Substitutions in a minibinder against an MmcB-related protein

The target was a protein from Alphaproteobacteria related to the DNA repair protein MmcB, or possibly one domain of it. Its site combined a stretch of helix, largely nonpolar strand residues, and loops bearing aromatic and acidic side chains.

Target sequence: MIMICSHSNMSNRRKTTLELTRGVCRLFETLGFATLKEFKLPNRRRVDVIAMDPKGNFSIIEVKSTIGDYKTDNKWLEYLPYCQQFYFAVPYNFPTEIIPKECGIIVADAFDAAVKKDSFRSKLNPIRHRHQLIRFGYVAGTRVNQPDCASIKSHAF

Starting binder, a helical design of 84 residues: MSEEARRLEEEARRLIRRAEIVLRQAEGAHPETAAKVRRALERVRRAYEAYRRSGHDPEIEPELLAALADLSYFSIELALRLAQ

In silico complex, binder last:
Amino acid sequence: MIMICSHSNMSNRRKTTLELTRGVCRLFETLGFATLKEFKLPNRRRVDVIAMDPKGNFSIIEVKSTIGDYKTDNKWLEYLPYCQQFYFAVPYNFPTEIIPKECGIIVADAFDAAVKKDSFRSKLNPIRHRHQLIRFGYVAGTRVNQPDCASIKSHAF
Amino acid sequence: MSEEARRLEEEARRLIRRAEIVLRQAEGAHPETAAKVRRALERVRRAYEAYRRSGHDPEIEPELLAALADLSYFSIELALRLAQ
């Protein structure tokens, strides 16, 4: 929803969320993970970022740019069965004490991100895990050959 | 050079550049936070050069990653204080 005076506020919040998301992806890629944005889980929910390490372990990261975004969103509980680790990515001044102790915390801004607190590790149901690996690979393969990826210009190899 | 080593070098250079910009913008303000950034920056520079000179020795990667994490965190903190 966009209001006249609040169009800049909604646009700034969306811009901030996109910048935080980009930083999260960069952080995980530096740590050796492959990442996908806006990944659809089998329960039809869409997560902001899913990351897979070389051994197939999944982390899900939800970006919350404001306290209000955090407090009004209970959907993240439905993501927990689909990852070994779960993080909230928030701005530096976010009151992180309200985040459950089991969840990881990433602090980010427009340029960088850093893990402030690592997530507890959970086991993933083996059948769900196998399906997630297949789904991740399928989505990644499909996206890498989309016109947008081609127009980004895979450099002249 | 491996794709992973190339990415790590690029990230190190990027974080070093950002830290240098934020420190310049601080101009002596917030000295405790700036000192954290400077210490992390020195740690990153040393680890980064060692990583390059060794031909991307994987035994150096943990120290470089730890130093980058600190530099990222303190640079974010300093940037926020400057914006307030």

All structures and binding effects described here were computed, not measured.

At the start, the binder's first helix lay against target Arg26 and Thr30 and the target loop containing Asp109, Phe111 and Asp112. Its third helix crossed the strands beside that loop and reached target Tyr92 and Asn93. Each mutant was made from the running best, initially the starting design.

1. Glu11 to Leu, Arg14 to Asp, Ser72 to Arg and Leu80 to His, computed together against the running best, were negative for binding. Binder Glu11 had touched target Arg26 and Thr30, Arg14 had formed a salt bridge with target Asp112, Ser72 had hydrogen-bonded to the backbone of target Ala113, and Leu80 had rested against target Tyr92 and Asn93. The mutant could not be placed reliably on the target and was discarded. An aspartate facing target Asp112 may have been repelled, but no substitution could be blamed individually.

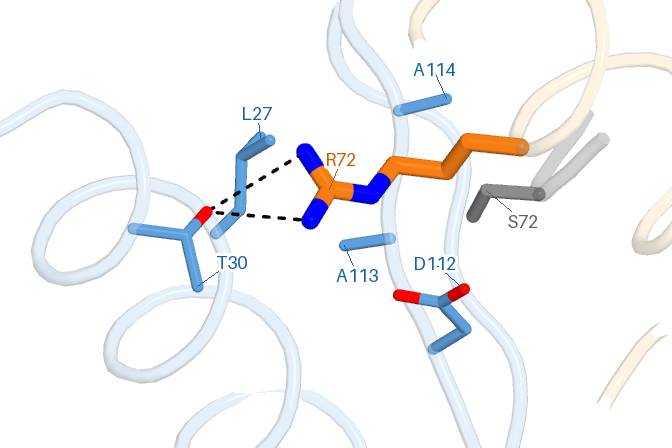
Binder Ser72 to Arg near target Thr30, Asp112 and Ala113, with the old side chain in gray, the new one in orange and target residues in blue. Only one of the repeated predictions is pictured each time, with dashes for its possible hydrogen bonds; the text counts only contacts that most of the models share.

2. Next to the running best, the Glu4 to Arg mutant was predicted to bind far better. The glutamate, early in the first helix, had made no persistent contact, whereas the arginine hydrogen-bonded to the backbone of target Thr30. Arginine is longer and can donate hydrogen bonds, although the new bond alone did not establish the cause of the gain. This mutant became the running best.

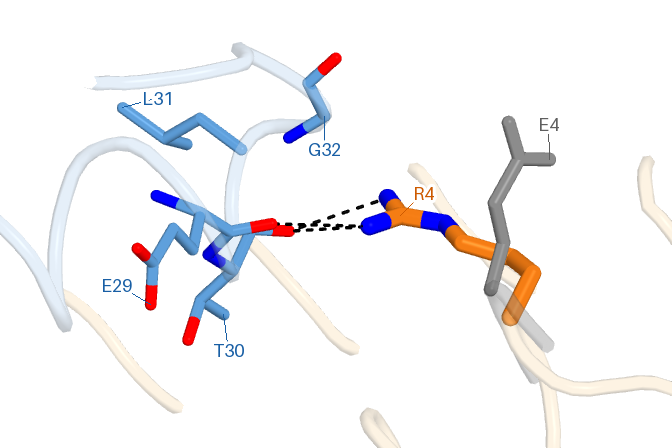
Binder Glu4 to Arg beside target Glu29, Thr30, Leu31 and Gly32.

3. The Arg4 to Val mutant was expected to lose a great deal of affinity. Valine gave up the bond to target Thr30 and found no lasting replacement. Its branching close to the backbone also suits helices poorly, which may have added to the cost. Arg4 was retained.

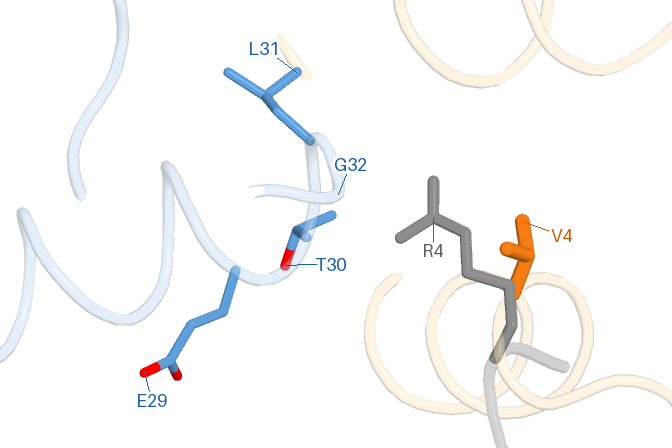
Binder Arg4 to Val beside target Glu29, Thr30, Leu31 and Gly32.

4. Of the running best and the mutant with Arg18 to Met and Tyr73 to Met, the better predicted binder was the running best, by a wide margin. Binder Arg18 had formed salt bridges with target Asp109 and Asp112 while leaning on target Phe111, and binder Tyr73 had covered target Tyr92, Val107, Ala114 and Lys116. No dependable complex emerged for the mutant. Losing the positive charge beside the acidic loop was a plausible cause, though the paired substitutions left this open.

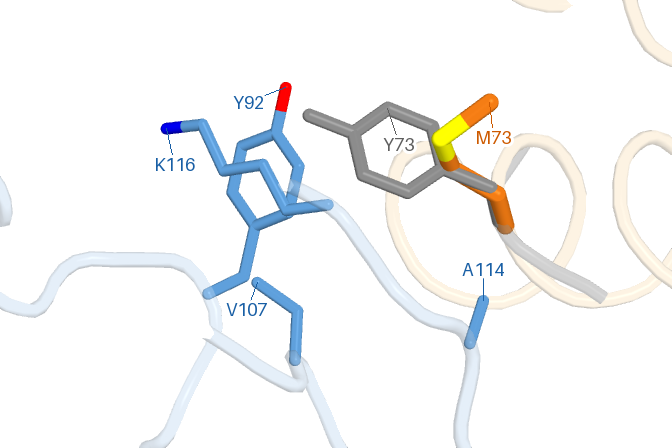
Binder Tyr73 to Met, overlaid on the earlier design's pose, with target Tyr92, Val107, Ala114 and Lys116.

5. Glu10 to Arg, Val22 to Leu, Ile60 to Leu and Ser72 to Ala rendered the binder more potent in predicted binding. Positions 10, 22 and 60 had no regular partner on the target before or after. Position 72 exchanged its hydrogen bond to the backbone of target Ala113 for close contact with target Asp112. Leucine and alanine favor helices more than the residues they replaced, so the benefit may have come partly through the fold. All four substitutions were carried forward, their separate contributions unknown.

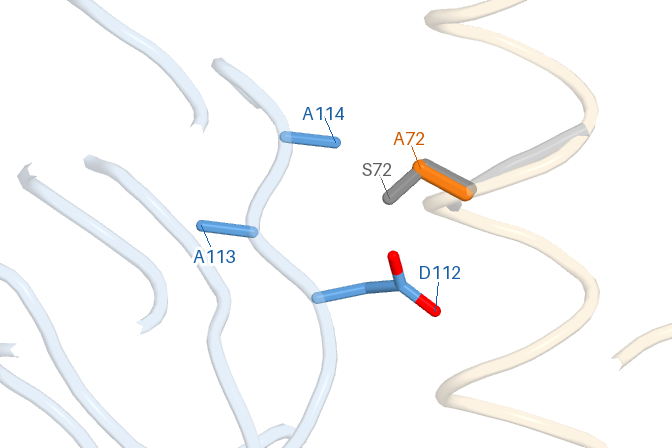
Binder Ser72 to Ala beside target Asp112, Ala113 and Ala114.

6. Ile76 to Asn, computed against the running best, was strongly negative for binding. From the third helix, the isoleucine had nestled among target Tyr92, Val107, Ala108, Asp109, Asp112 and Ala113. With asparagine, the binder's placement became uncertain, probably because a polar amide is costly to bury and offers less nonpolar surface. Ile76 was kept.

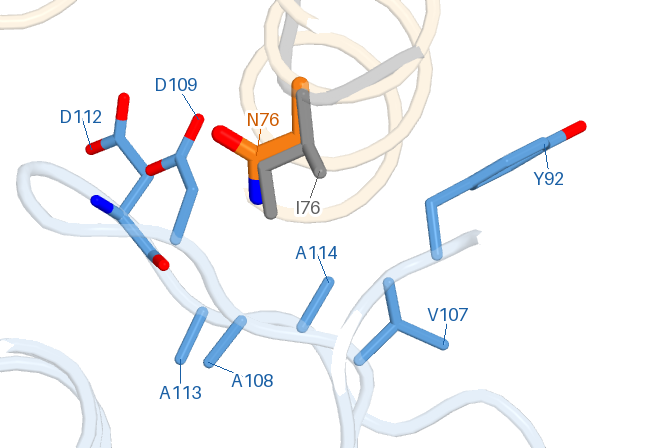
Binder Ile76 to Asn, overlaid on the earlier design's pose, among target residues including Tyr92, Val107, Ala108 and Ala113.

7. Next to the running best, the Arg18 to Ile mutant was modelled as binding far worse, and it was set aside. Isoleucine could not reproduce the salt bridges to target Asp109 and Asp112, and no convincing bound arrangement was found. Nonpolar bulk near target Phe111 apparently could not stand in for the charge.

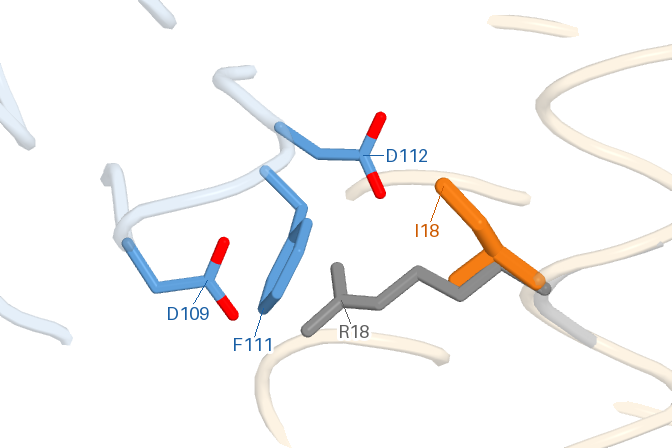
Binder Arg18 to Ile, overlaid on the earlier design's pose, with target Asp109, Phe111 and Asp112.

8. The mutant with Arg7 to Gln and Tyr73 to Ser was expected to lose affinity. Binder Arg7 had lain against target Glu29, and the glutamine hydrogen-bonded to that residue's backbone. Binder Ser73 only grazed target Ala114, leaving the rest of the tyrosine's broad footprint uncovered. That lost surface seemed the likelier cause, although it was not isolated. Neither substitution was kept.

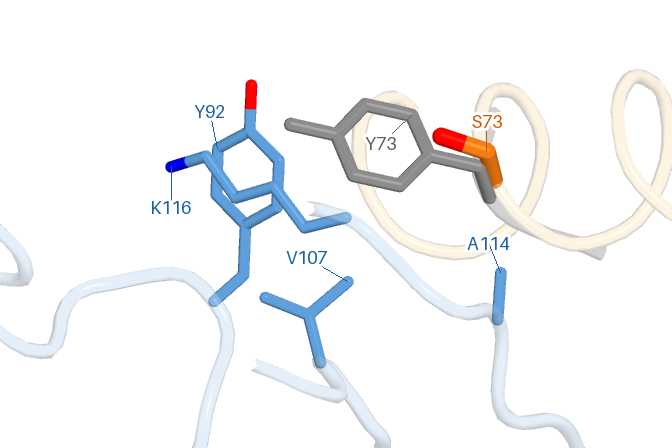
Binder Tyr73 to Ser beside target Tyr92, Val107, Ala114 and Lys116.

9. Between the running best and the mutant with Ile76 to Val and Gln84 to Arg, the running best was by far the better predicted binder. Valine, one carbon smaller, no longer reached target Val107 or Ala113, and binder Ala72 lost contact with target Asp112. At the binder's end, Gln84 had brushed target Asn93, whereas arginine found no stable partner. The result suggested that position 76 needed a close fit, though Arg84 may have contributed.

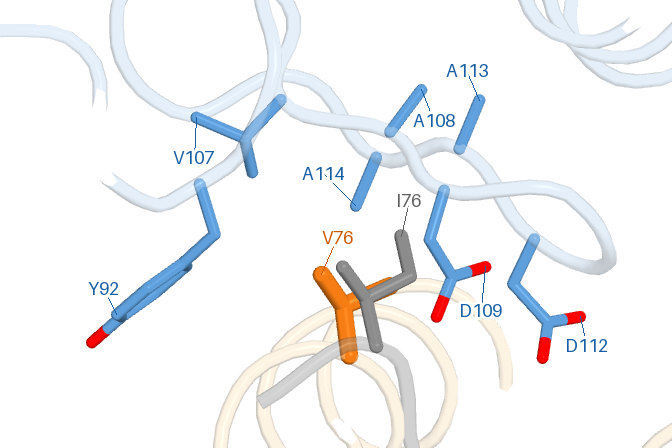
Binder Ile76 to Val among target residues including Tyr92, Val107, Asp112 and Ala113.

10. Ile21 to Arg and Leu80 to Phe made the binder more potent in computed binding. Position 21 did not engage the target in either form. Phenylalanine met target Tyr92 and Asn93, as leucine had, and its flat ring may have fitted the tyrosine better. An indirect benefit from Arg21 could not be excluded. Both substitutions entered the running best.

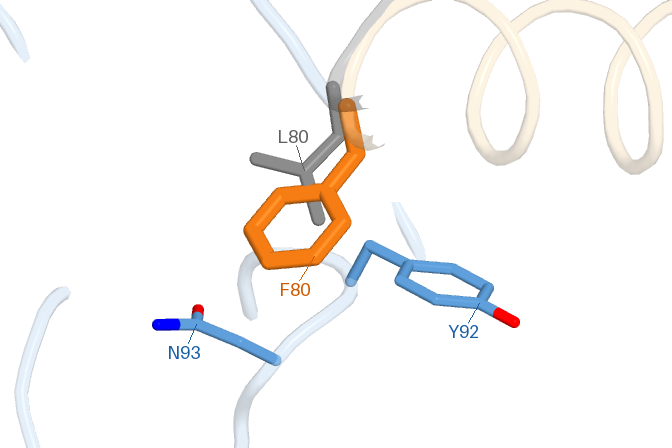
Binder Leu80 to Phe beside target Tyr92 and Asn93.

11. Arg14 to Asn with Leu15 to Glu, computed against the running best, was markedly negative for binding. Binder Arg14 had paired with target Asp112, hydrogen-bonded to the backbone of target Phe111 and touched target Arg26 despite their like charges. Binder Leu15 had also adjoined target Asp112. Neither replacement held a contact, and the binder shifted, parting its Glu11 from target Arg26 and its Tyr73 from target Tyr92. A more negative helix face probably suited the acidic loop poorly, and the mutant was dropped.

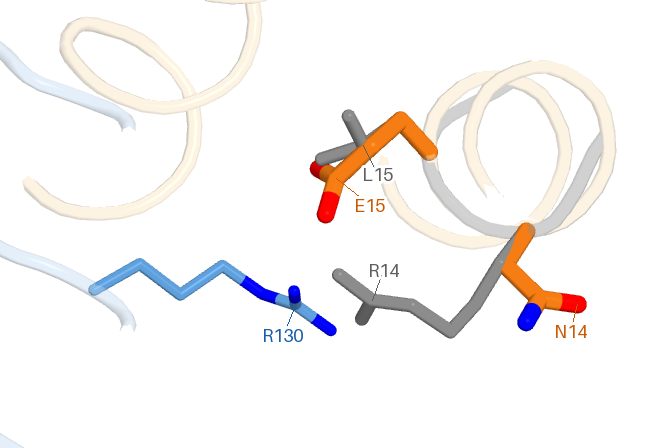
Binder Arg14 to Asn and Leu15 to Glu, with the old binder overlaid on the new pose and target Arg130 drawn.

12. Next to the running best, the mutant with Arg43 to Glu, Ala69 to Gly, Ser75 to Ala and Phe80 to Tyr was predicted to bind about equally well. Positions 43 and 75 remained without firm contacts, position 69 still skimmed target Ala114, and Tyr80 preserved the contacts with target Tyr92 and Asn93. Binder Arg14 lost its bond to target Phe111, and binder Leu15 drew away from target Asp112, without evident net cost. The running best was unchanged.

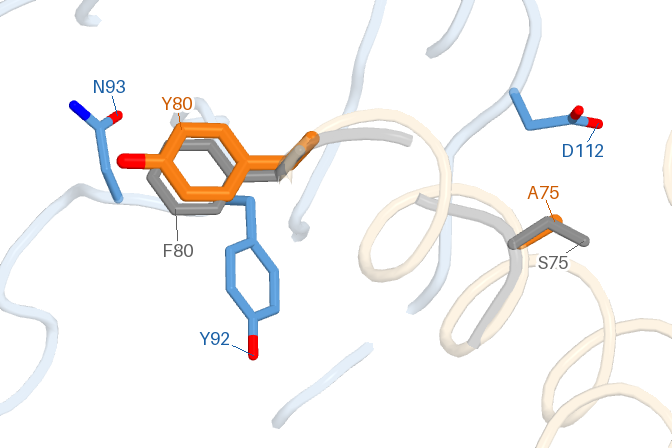
Binder Phe80 to Tyr and Ser75 to Ala with target Tyr92, Asn93 and Asp112.

13. The Arg4 to Asp mutant was expected to keep roughly the affinity of the running best. Aspartate lost the hydrogen bond to target Thr30 and made no lasting contact of its own. The contacts did not explain this tolerance, since glutamate and valine had both fared far worse than arginine. Substitutions acquired in the meantime may have made the position less important. Arg4 stayed.

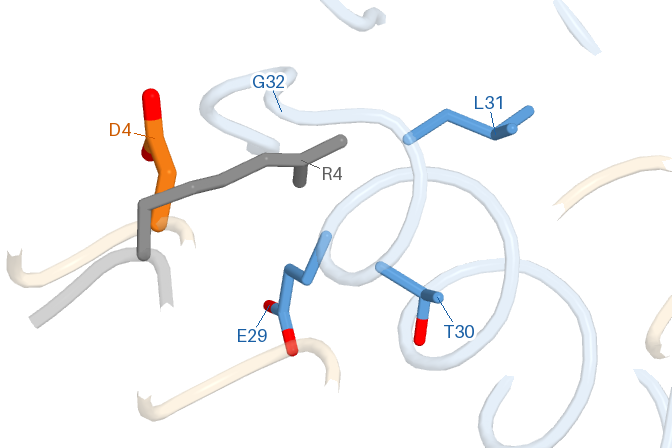
Binder Arg4 to Asp beside target Glu29, Thr30, Leu31 and Gly32.

14. Of the running best and the mutant with Arg4 to His and Phe80 to Leu, the better modelled binder was the running best. Histidine replaced the backbone hydrogen bond with glancing contact at target Thr30 and Gly32, while leucine reached target Tyr92 but no longer Asn93. Because position 4 had just tolerated aspartate, loss of the aromatic ring at position 80 was the more plausible explanation.

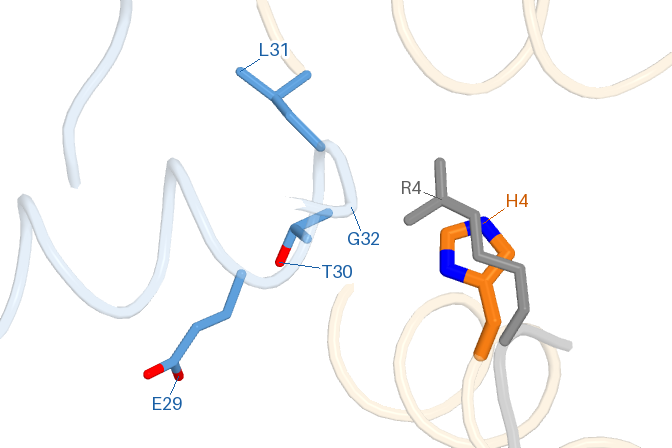
Binder Arg4 to His beside target Glu29, Thr30, Leu31 and Gly32.

15. Phe80 to Tyr alone rendered the binder neither clearly more nor less potent in predicted binding. Both rings lay against target Tyr92 and Asn93, so the added hydroxyl appeared to be accommodated without benefit. Phe80 was retained.

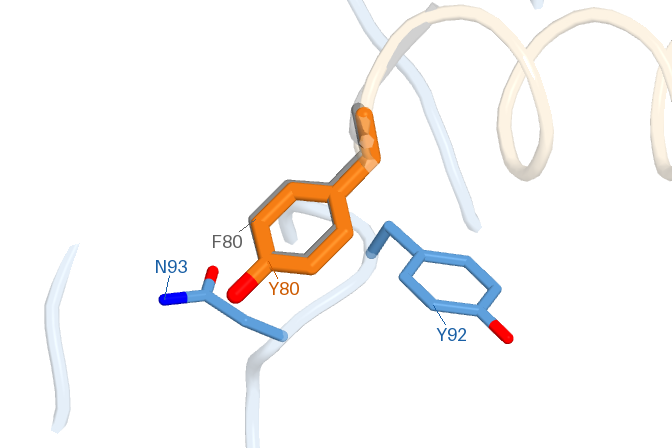
Binder Phe80 to Tyr beside target Tyr92 and Asn93.

16. Arg4 to Glu, Glu27 to Lys, Leu68 to Phe and Tyr73 to Met, computed against the running best, were about flat for binding. Position 4 lost its bond to target Thr30, while binder Phe68 gained a contact with that residue. Binder position 27, in a loop, remained unengaged. Met73 still reached target Val107, Ala114 and Lys116, but not Tyr92. Binder Glu11 and Leu15 also separated from target Arg26 and Asp112, respectively. Gains may have offset losses, and the tolerance of Met73 here hinted that mutant 4 had suffered chiefly from losing Arg18. None of the substitutions was adopted.

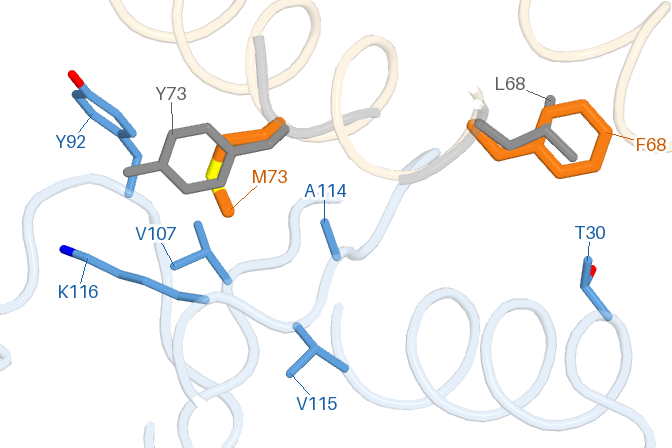
Binder Tyr73 to Met and Leu68 to Phe with target residues including Thr30, Tyr92, Val107, Ala114 and Lys116.

17. Next to the running best, the Arg18 to Ala mutant was predicted to bind far worse and was rejected. Alanine lacked the charge to pair with target Asp109 and Asp112 and the length to lie along target Phe111, and the complex could not be modelled with confidence. Since alanine is small and favors helices, missing interactions were a likelier cause than crowding or a weakened helix.

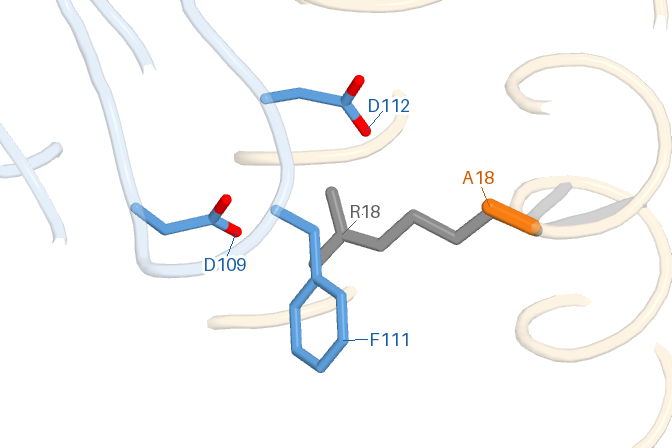
Binder Arg18 to Ala, overlaid on the earlier design's pose, with target Asp109, Phe111 and Asp112.

The best design overall was mutant 10, which carried Glu4 to Arg, Glu10 to Arg, Ile21 to Arg, Val22 to Leu, Ile60 to Leu, Ser72 to Ala and Leu80 to Phe. It was predicted to bind far better than the starting design, with a confidently modelled interface.

Final sequence: MSERARRLEREARRLIRRAERLLRQAEGAHPETAAKVRRALERVRRAYEAYRRSGHDPELEPELLAALADLAYFSIELAFRLAQ

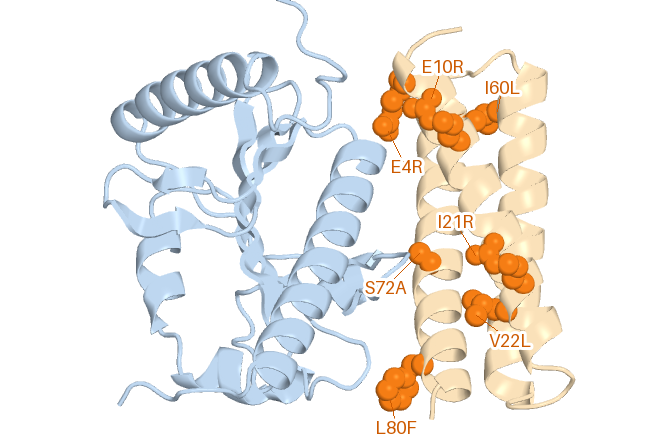
The final complex, with the target in pale blue, the binder in pale orange and side chains that differ from the start as orange spheres.

On the binder's first helix, the predictions favored positive charge facing target Asp109 and Asp112. The evidence was clearest for Arg18, since every mutant lacking it fared far worse, while Arg14 and Leu15 were supported as a pair. Arginine at position 4 brought a large early gain but appeared dispensable later.

On the third helix, the predictions favored isoleucine at position 76, filling the space beside target Val107 and Ala113. They also suggested a large, mostly nonpolar side chain at position 73 and an aromatic ring, phenylalanine or tyrosine, at position 80 against target Tyr92 and Asn93. A small alanine at position 72 belonged to a favorable combination. The predictions disfavored uncharged residues at position 18, valine at position 4 and a polar residue at position 76. On the weaker evidence of combined substitutions, they also argued against acidic residues at positions 14 and 15, valine at position 76 and serine at position 73.